Nanobody variants against a Chitinophaga iron-sulfur cluster assembly protein

The binder covers a varied surface on its target, an iron-sulfur cluster assembly protein from Chitinophaga. The end of a helix leads into an acidic loop, beside strands bearing hydrophobic side chains and a second charged loop.

Target sequence: MATTFTAPLQLTDNAAAVVKQLLQGDVEAPYLRIGVKGGGCSGMGYMLGFDALREDDDLFEIAGIPVIIKKAHGMYLVGLEVDYQDQDDVRGFVFRKPE

Starting nanobody sequence: EVQLVESGGGVVQPGGSLRLSCAASGFAIRDARMYWYRQAAGIERELIASISFRGIKKYVKSVKGRFTISRDNSENTMYLQMNSLRAEDTGLYYCAKRVLFFDVGPGAKPGTTAYWGQGTLVTVSS

The two are predicted to dock like this:
Amino acid sequence: MATTFTAPLQLTDNAAAVVKQLLQGDVEAPYLRIGVKGGGCSGMGYMLGFDALREDDDLFEIAGIPVIIKKAHGMYLVGLEVDYQDQDDVRGFVFRKPE
Amino acid sequence: EVQLVESGGGVVQPGGSLRLSCAASGFAIRDARMYWYRQAAGIERELIASISFRGIKKYVKSVKGRFTISRDNSENTMYLQMNSLRAEDTGLYYCAKRVLFFDVGPGAKPGTTAYWGQGTLVTVSS
Repeated sequence: MATTFTAPLQLTDNAAAVVKQLLQGDVEAPYLRIGVKGGGCSGMGYMLGFDALREDDDLFEIAGIPVIIKKAHGMYLVGLEVDYQDQDDVRGFVFRKPE
Repeated sequence: EVQLVESGGGVVQPGGSLRLSCAASGFAIRDARMYWYRQAAGIERELIASISFRGIKKYVKSVKGRFTISRDNSENTMYLQMNSLRAEDTGLYYCAKRVLFFDVGPGAKPGTTAYWGQGTLVTVSS
């Protein structure tokens, strides 16, 4: 599969470390899928998961992680930063746009 | 588009063997954790075996030692070799691919999406 040179988003060191640790375990697939979902009452949101590469995906290497993004989702992810928070009562991946 | 097609089911006597196939398209089977489920009449689908993208195989107690999951990456096909079949193995057998997604934001929770085949019927009877 083709590897592209320019990724639309970035992972913080925290997020990348958590993903690498998860990939050492028994996850569903070796690629980190980042995309958008929604359109319901909550509006559009971001999603993250482990999945296999499909024909309608672009493949990127981001912070040493193979990341797949559906081609149709790419424009919505430009400038996105993915972080991981582990604070008191909040634990999980956080999606932020700079500015 | 992800598609899964099971085949190889049939009628077999107790103690017999069958080999089921799950042909995948829309993704490379070597890149996904793959599952076999079965469903007997009147009950929920039961997970019976899985194989990770690293080749780690897992089985439920009722089939361990009798069933073997495997895959052929060049044919993009997963298999279930079923030996020493018993009447309780009768059912509709499905292969599946799952994806775990993490929603983000207030009140978000993880979700799972599964892709299923149509199933192949296995009947164990004399």

All structures and outcomes here are computed predictions from a model of the interface, not measurements. Numbering is sequential along each chain and follows no antibody scheme. Residues belong to the binder, whose binding loops are CDR1, CDR2 and CDR3, unless identified as the target's.

1. Problem: In the starting design's CDR3, Arg98 grazes target Glu28 and Asp103 forms a salt bridge with target Lys37. What happens to binding with lysine in place of Arg98 and glycine in place of Asp103? Solution: Predicted binding improves greatly, and both edits are carried forward. Gly103 only brushes target Tyr46, but Val104 gains a backbone hydrogen bond to that residue and Ala108 settles against target Gly45. Lys98 still grazes the glutamate. Glycine's flexibility may let the loop lie closer, though neither edit is tested alone.

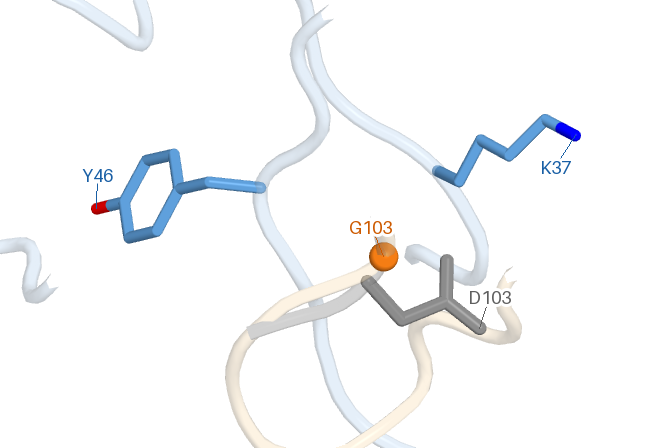
Glycine in place of Asp103, with the old side chain gray, the new residue orange, and target Lys37 and Tyr46 blue. Only one of the repeated predictions is pictured each time, with dashes for its possible hydrogen bonds; some don't hold up in repeat predictions, and the text doesn't count them.

2. Problem: Arg54 in CDR2 hydrogen-bonds to the backbone of target Leu23 and Gly25. What would you expect isoleucine in place of Arg54 to do to binding? Solution: It probably weakens it, according to the prediction. Ile54 finds no lasting contact, while Phe101 loses target Arg33 and Ala108 loses target Gly45. The helix end likely favors a hydrogen-bond donor, which isoleucine's side chain lacks.

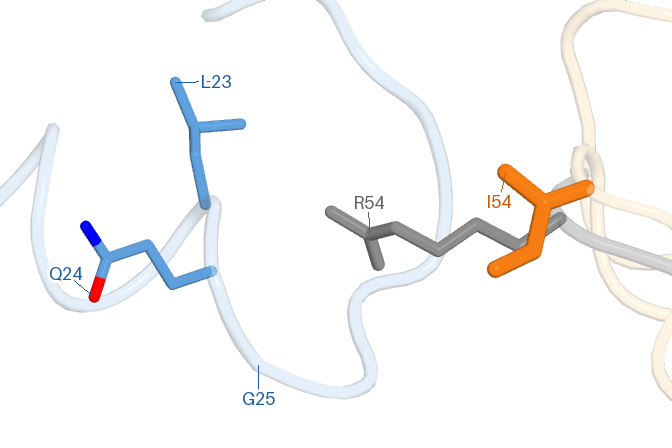
Isoleucine in place of Arg54, with target Leu23, Gln24 and Gly25.

3. Problem: Phe101 in CDR3 rests against target Arg33 and Met47. Does a candidate with tyrosine in place of Phe101 bind better or worse than the best design so far? Solution: Better in the model, so the edit is kept. Tyr101 retains only the methionine contact, but Phe102 gains target Leu22, Gly49 and Phe93. The Val104 and Ala108 contacts from candidate 1 disappear. The slightly larger side chain may help by reseating its neighbor.

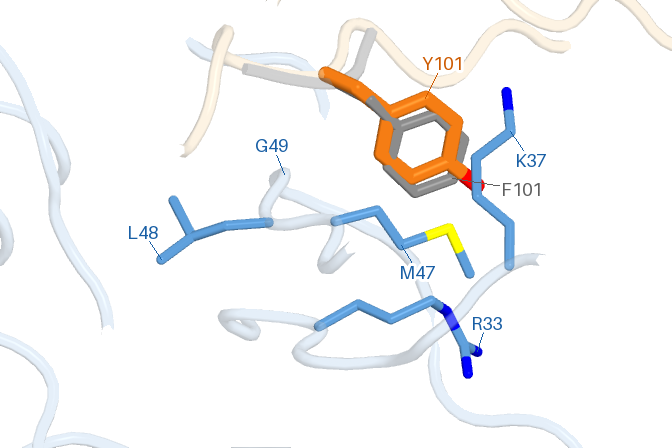
Tyrosine in place of Phe101, with target Arg33, Lys37, Met47, Leu48 and Gly49.

4. Problem: Phe27 in CDR1 lies against target Ala52, and Phe102 nestles among target Leu22, Leu48, Gly49, Phe50 and Phe93. What happens with arginine in place of Phe27 and tryptophan in place of Phe102? Solution: Predicted binding gets much weaker. Arg27 only skims the surface. Trp102 preserves a backbone hydrogen bond to target Leu48 but fits closely against just that residue and target Phe93. Lost hydrophobic contact at either position could be responsible.

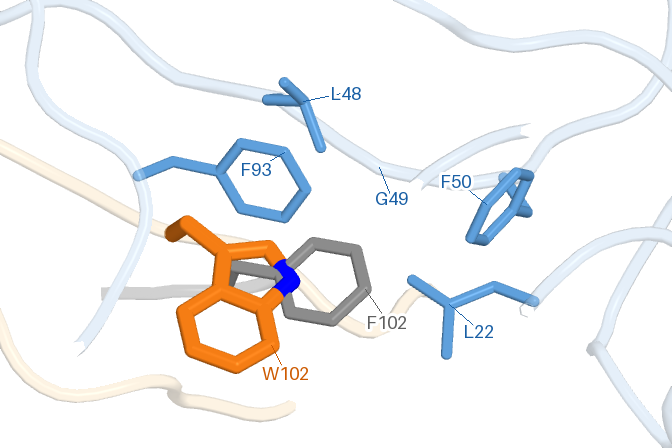
Tryptophan in place of Phe102, with target Leu22, Leu48, Gly49, Phe50 and Phe93.

5. Problem: Phe27 covers target Ala52, while Ser52 in CDR2 just reaches target Asp26. What would you expect from leucine in place of Phe27 and lysine in place of Ser52? Solution: Expect much weaker binding. Leu27 makes only glancing contact. Lys52 gains a salt bridge to target Asp26, but Lys58 loses its own, and Arg54 loses its bond to target Gly25. Despite new backbone bonds elsewhere, the missing ring or crowded positive charges may be costly.

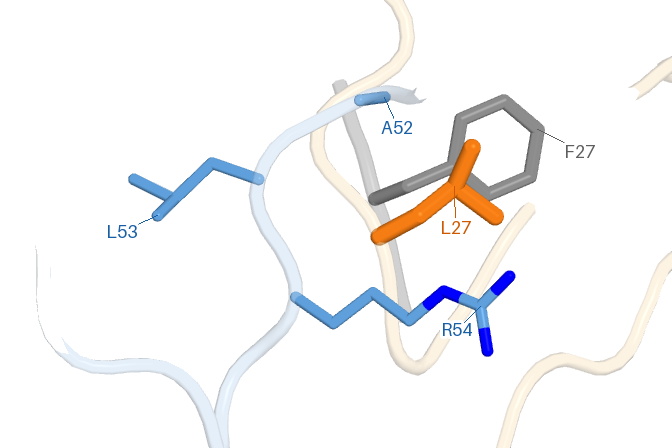
Leucine in place of Phe27, with target Ala52, Leu53 and Arg54.

6. Problem: Phe102 occupies the hydrophobic patch around target Leu48 and Phe93. Would a candidate with leucine in place of Phe102 bind better or worse? Solution: Worse; predicted binding drops. Leu102 keeps the backbone bond but sits snugly against target Phe93 alone, suggesting that it is too small to span the patch.

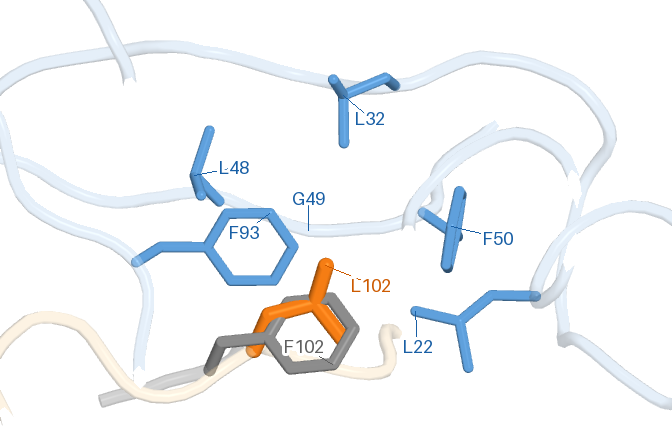
Leucine in place of Phe102, with target Leu22, Leu32, Leu48, Gly49, Phe50 and Phe93.

7. Problem: With Tyr101 now present, Arg54 still bonds to the backbone of target Leu23 and Gly25. What happens if we go with isoleucine in place of Arg54 here? Solution: Computed binding falls sharply. Ile54 has no stable partner, and target Glu28 loses its salt bridge with binder Arg33 and its contact with Leu100. The missing hydrogen bonds at the helix end are again the likely cause.

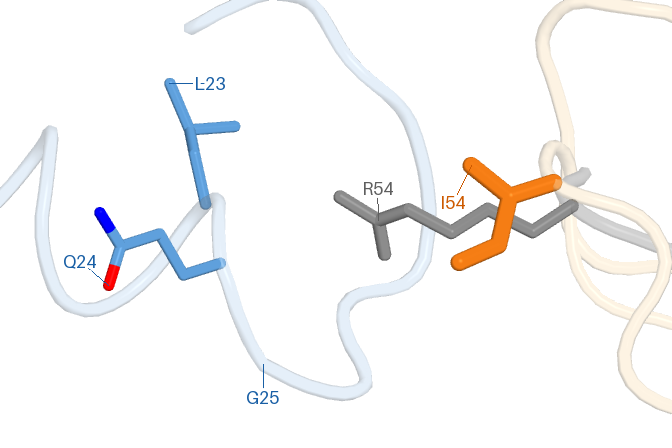
Isoleucine in place of Arg54, beside target Leu23, Gln24 and Gly25.

8. Problem: Lys98 lightly touches target Glu28, and Phe102 fills the hydrophobic patch. What, if anything, should histidine in place of Lys98 and leucine in place of Phe102 do to binding? Solution: They are predicted to weaken it. His98 remains peripheral, Leu102 covers less of the patch, and several contacts with target Glu28 and Pro30 vanish. Candidate 6 suggests that the leucine could suffice to explain this.

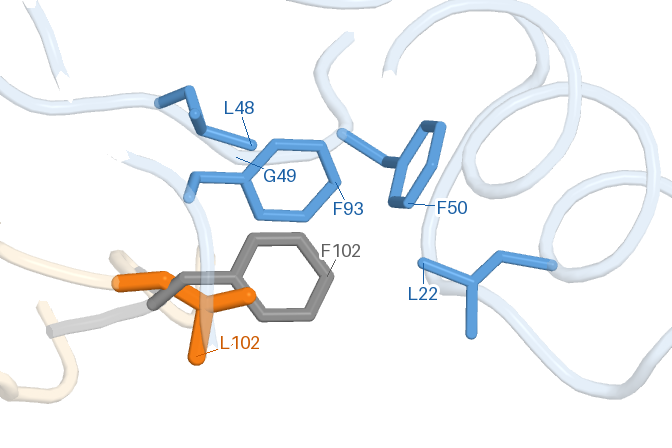
Leucine in place of Phe102, with target Leu22, Leu48, Gly49, Phe50 and Phe93.

9. Problem: In CDR3, Leu100 leans on target Glu28 and Tyr115 hydrogen-bonds to target Arg54. Suppose you could order phenylalanine in place of Leu100 with glutamine in place of Tyr115: would binding be better or worse? Solution: Worse, by prediction. Phe100 merely grazes the target, Gln115 has no steady partner, and the Arg33 salt bridge to target Glu28 goes. Each edit removes a contact, so either may contribute.

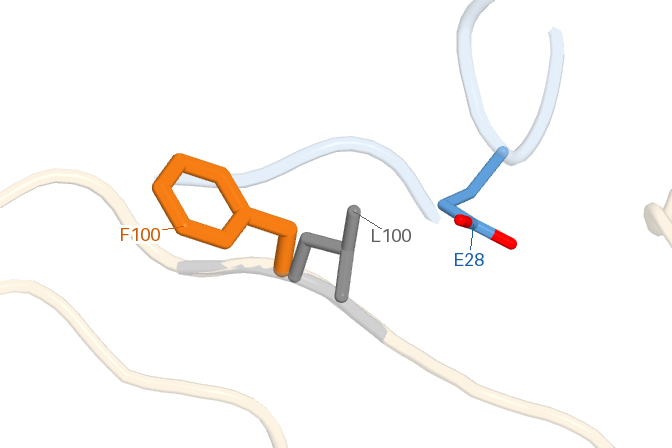
Phenylalanine in place of Leu100, with target Glu28.

10. Problem: Phe53 in CDR2 lies along the target loop from Val27 to Pro30, and Phe102 sits in the hydrophobic patch. What happens with tyrosine in place of Phe53 and leucine in place of Phe102? Solution: Modelled binding gets weaker. Tyr53 covers the same loop residues, whereas Leu102 holds only target Leu48 and Phe93. The leucine, already unfavorable alone, is the likelier cause.

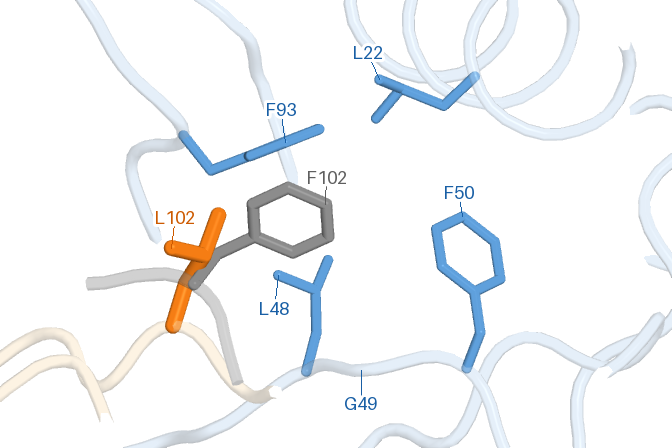
Leucine in place of Phe102, among target Leu22, Leu48, Gly49, Phe50 and Phe93.

11. Problem: Tyr101 contacts target Met47, and Gly103 brushes target Phe93. What would you expect from tryptophan in place of Tyr101 and proline in place of Gly103? Solution: Binding is predicted to strengthen, and both edits join the best design so far. Trp101 spreads across target Arg33, Met47, Leu48 and Gly49, while Pro103 keeps the same faint contact. The broader ring may bury more surface and proline may steady the loop, but this candidate cannot separate their effects.

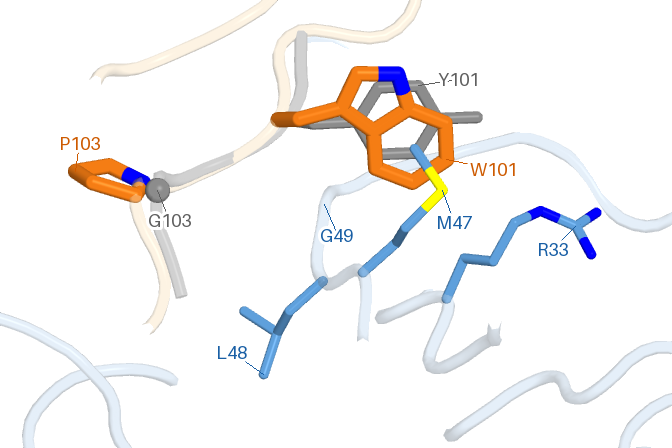
Tryptophan in place of Tyr101 and proline in place of Gly103, with target Arg33, Met47, Leu48 and Gly49.

12. Problem: Ala28 in CDR1 skims target Ala52 and Leu53. With tryptophan in place of Ala28, does the candidate hold the target more or less tightly than the best design so far? Solution: Neither; predicted binding is about the same, and alanine stays. Trp28 touches the same residues just as lightly, so its extra bulk probably lies outside the interface.

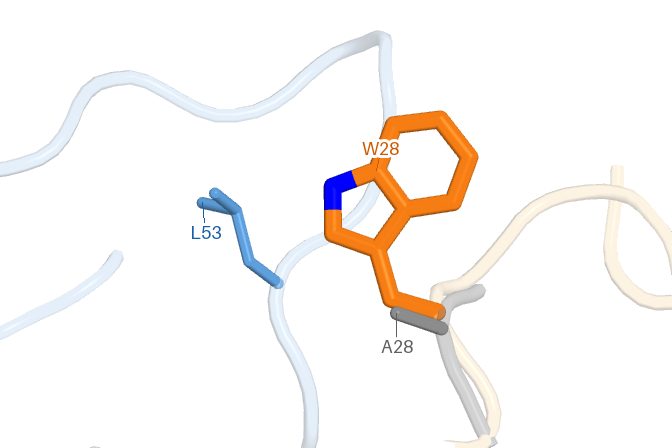
Tryptophan in place of Ala28, with target Leu53.

13. Problem: Lys58 in CDR2 forms a salt bridge with target Asp26. What happens if we go with arginine in place of Lys58? Solution: Computed binding is roughly unchanged, and lysine stays. Arg58 makes the same bridge, suggesting that either positive side chain serves.

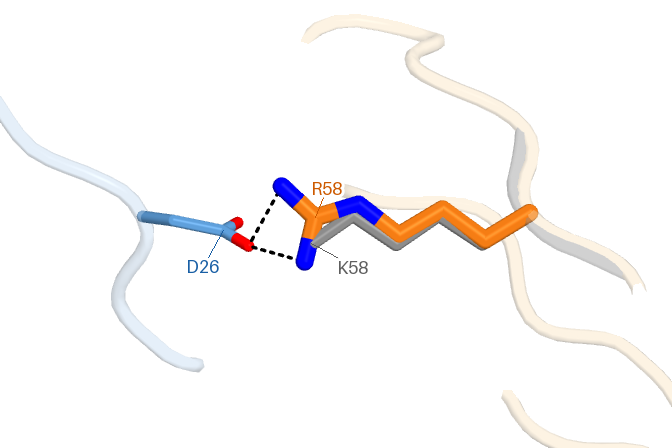
Arginine in place of Lys58, with target Asp26.

14. Problem: Phe53 lines the target's acidic loop, and Phe102 spans its hydrophobic patch. What should tryptophan in place of Phe53 and valine in place of Phe102 do to binding? Solution: They are expected to weaken it. Trp53 gains a hydrogen bond to the backbone of target Val27 but loses close contact with target Glu28. Val102 reaches only target Leu48 and Phe93. An underfilled patch is a plausible cause, although neither edit is isolated.

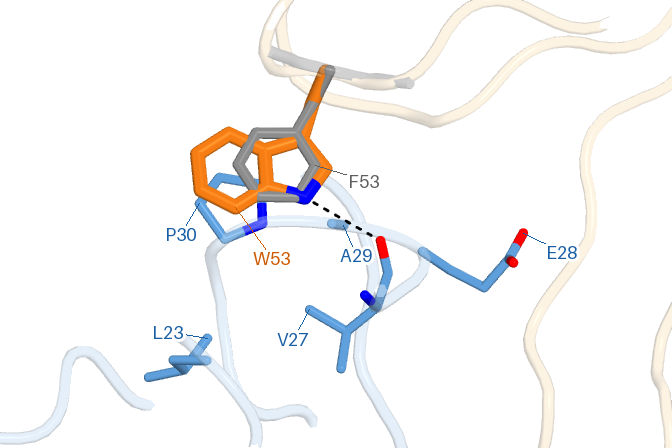
Tryptophan in place of Phe53, with target Leu23, Val27, Glu28, Ala29 and Pro30.

15. Problem: Trp101 and Phe102 together cover the target strand from Met47 to Phe50. Would a candidate with methionine in place of Trp101 and lysine in place of Phe102 bind better or worse? Solution: Far worse, in the prediction. Met101 reaches the same residues as tryptophan, but Lys102 retains only the backbone bond. Val104 gains contacts, while Gly105 loses its backbone bond to target Phe93. A charge probably suits this nonpolar patch poorly, and losing the tryptophan ring may add to the cost.

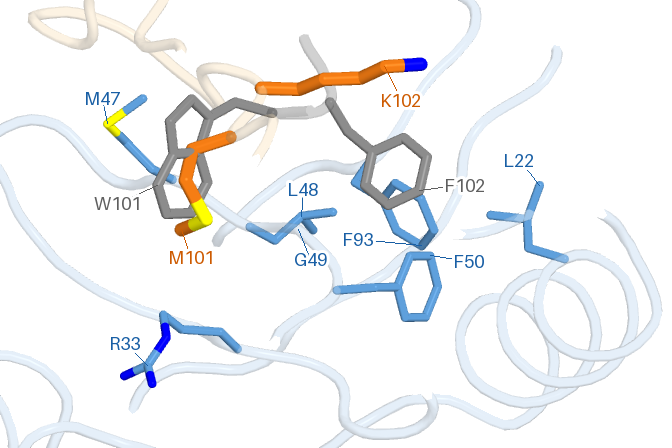
Methionine in place of Trp101 and lysine in place of Phe102, with target Leu22, Arg33, Met47, Leu48, Gly49, Phe50 and Phe93.

16. Problem: Trp101 lies across target Arg33, Met47, Leu48 and Gly49. What happens with phenylalanine in place of Trp101? Solution: Predicted binding gets weaker. Phe101 holds only target Met47. Because Pro103 is unchanged, this supports a contribution from tryptophan itself, probably through its wider ring.

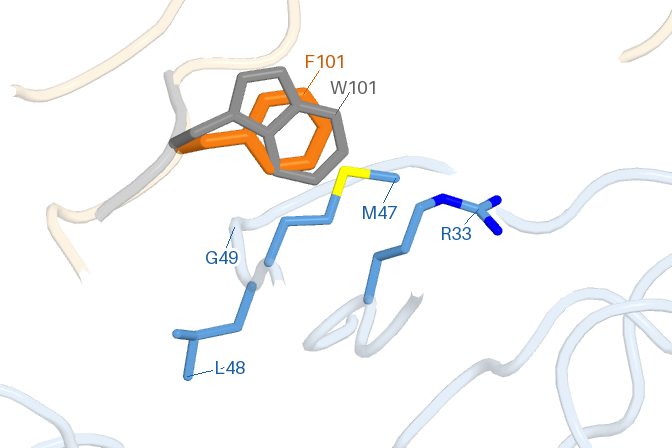
Phenylalanine in place of Trp101, with target Arg33, Met47, Leu48 and Gly49.

17. Problem: Val99 in CDR3 sits against target Asp51. What would you expect tyrosine in place of Val99 to do? Solution: It greatly weakens modelled binding. Tyr99 additionally reaches target Arg33, Met47, Gly49 and Phe50, but Trp101 loses target Arg33, Leu48 and Gly49. The two rings appear to compete for one surface, so the new contacts come at tryptophan's expense.

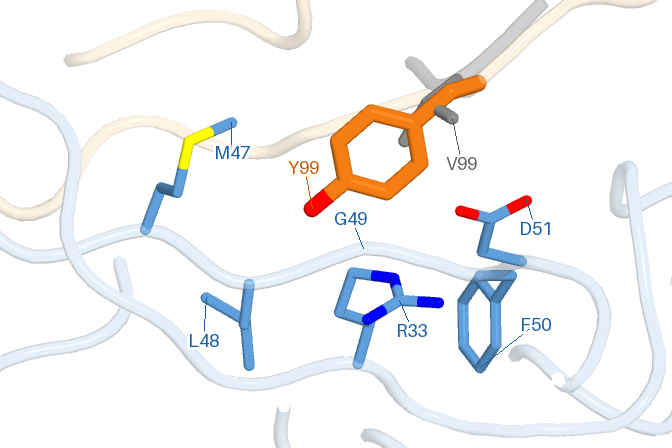
Tyrosine in place of Val99, with target Arg33, Met47, Gly49, Phe50 and Asp51.

18. Problem: Arg33 in CDR1 forms salt bridges with target Asp26 and Glu28, while Tyr115 now only grazes target Arg54. Is binding better or worse with leucine in place of Arg33 and glycine in place of Tyr115? Solution: Worse; computed binding drops. Leu33 still touches target Glu28 and bonds to its backbone, but both bridges go, as does Tyr35's hold on that glutamate. Gly115 makes no lasting contact. Lost charge pairing is the likelier reason, though the glycine may contribute.

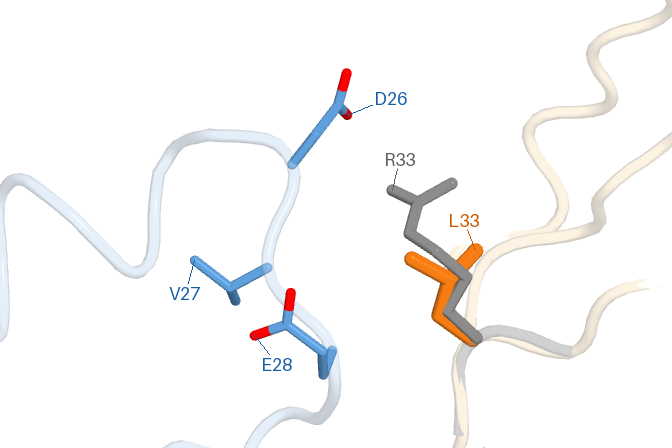
Leucine in place of binder Arg33, with target Asp26, Val27 and Glu28.

Candidate 11 ranks highest in the series, with a confidently modelled interface and far better predicted binding than the start. It carries lysine in place of Arg98, tryptophan in place of Phe101 and proline in place of Asp103.

Its sequence: EVQLVESGGGVVQPGGSLRLSCAASGFAIRDARMYWYRQAAGIERELIASISFRGIKKYVKSVKGRFTISRDNSENTMYLQMNSLRAEDTGLYYCAKKVLWFPVGPGAKPGTTAYWGQGTLVTVSS

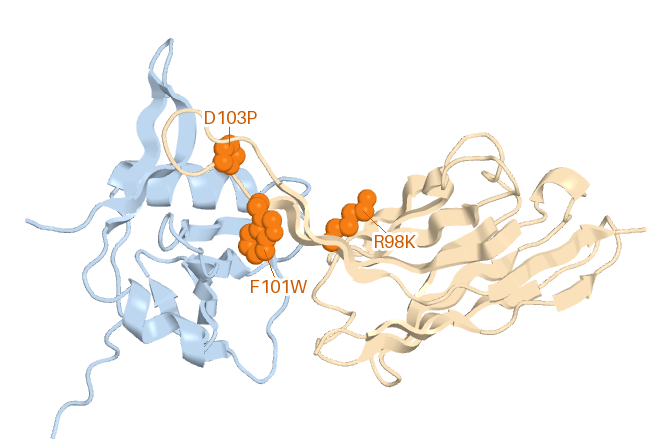
The whole final complex, with the target pale blue, the binder pale orange and side chains that differ from the start as orange spheres.

On the target's strands, the predictions favor two adjacent aromatic residues: a broad tryptophan at binder position 101 and phenylalanine at 102. Every candidate that replaces Phe102 fares worse, though only leucine is tested alone. Around this pair they favor a compact valine at 99, with backbone bonds from Phe102 and Gly105 to target Leu48 and Phe93. The higher-ranked designs have lysine at 98 and glycine or proline at 103, whose separate contributions remain unknown.

At the target's helix end and acidic loop, the predictions favor hydrogen-bond donors and positive charge: arginine at binder position 54, lysine or arginine at 58, and probably arginine at 33. Phe27 and Phe53 supply flanking ring contacts, although the evidence for them comes from paired edits. Extra bulk at 28 brings no predicted gain. The changes to avoid are a hydrophobic replacement for Arg54, a smaller, bulkier or charged residue at 102, and a large ring at 99 that crowds Trp101.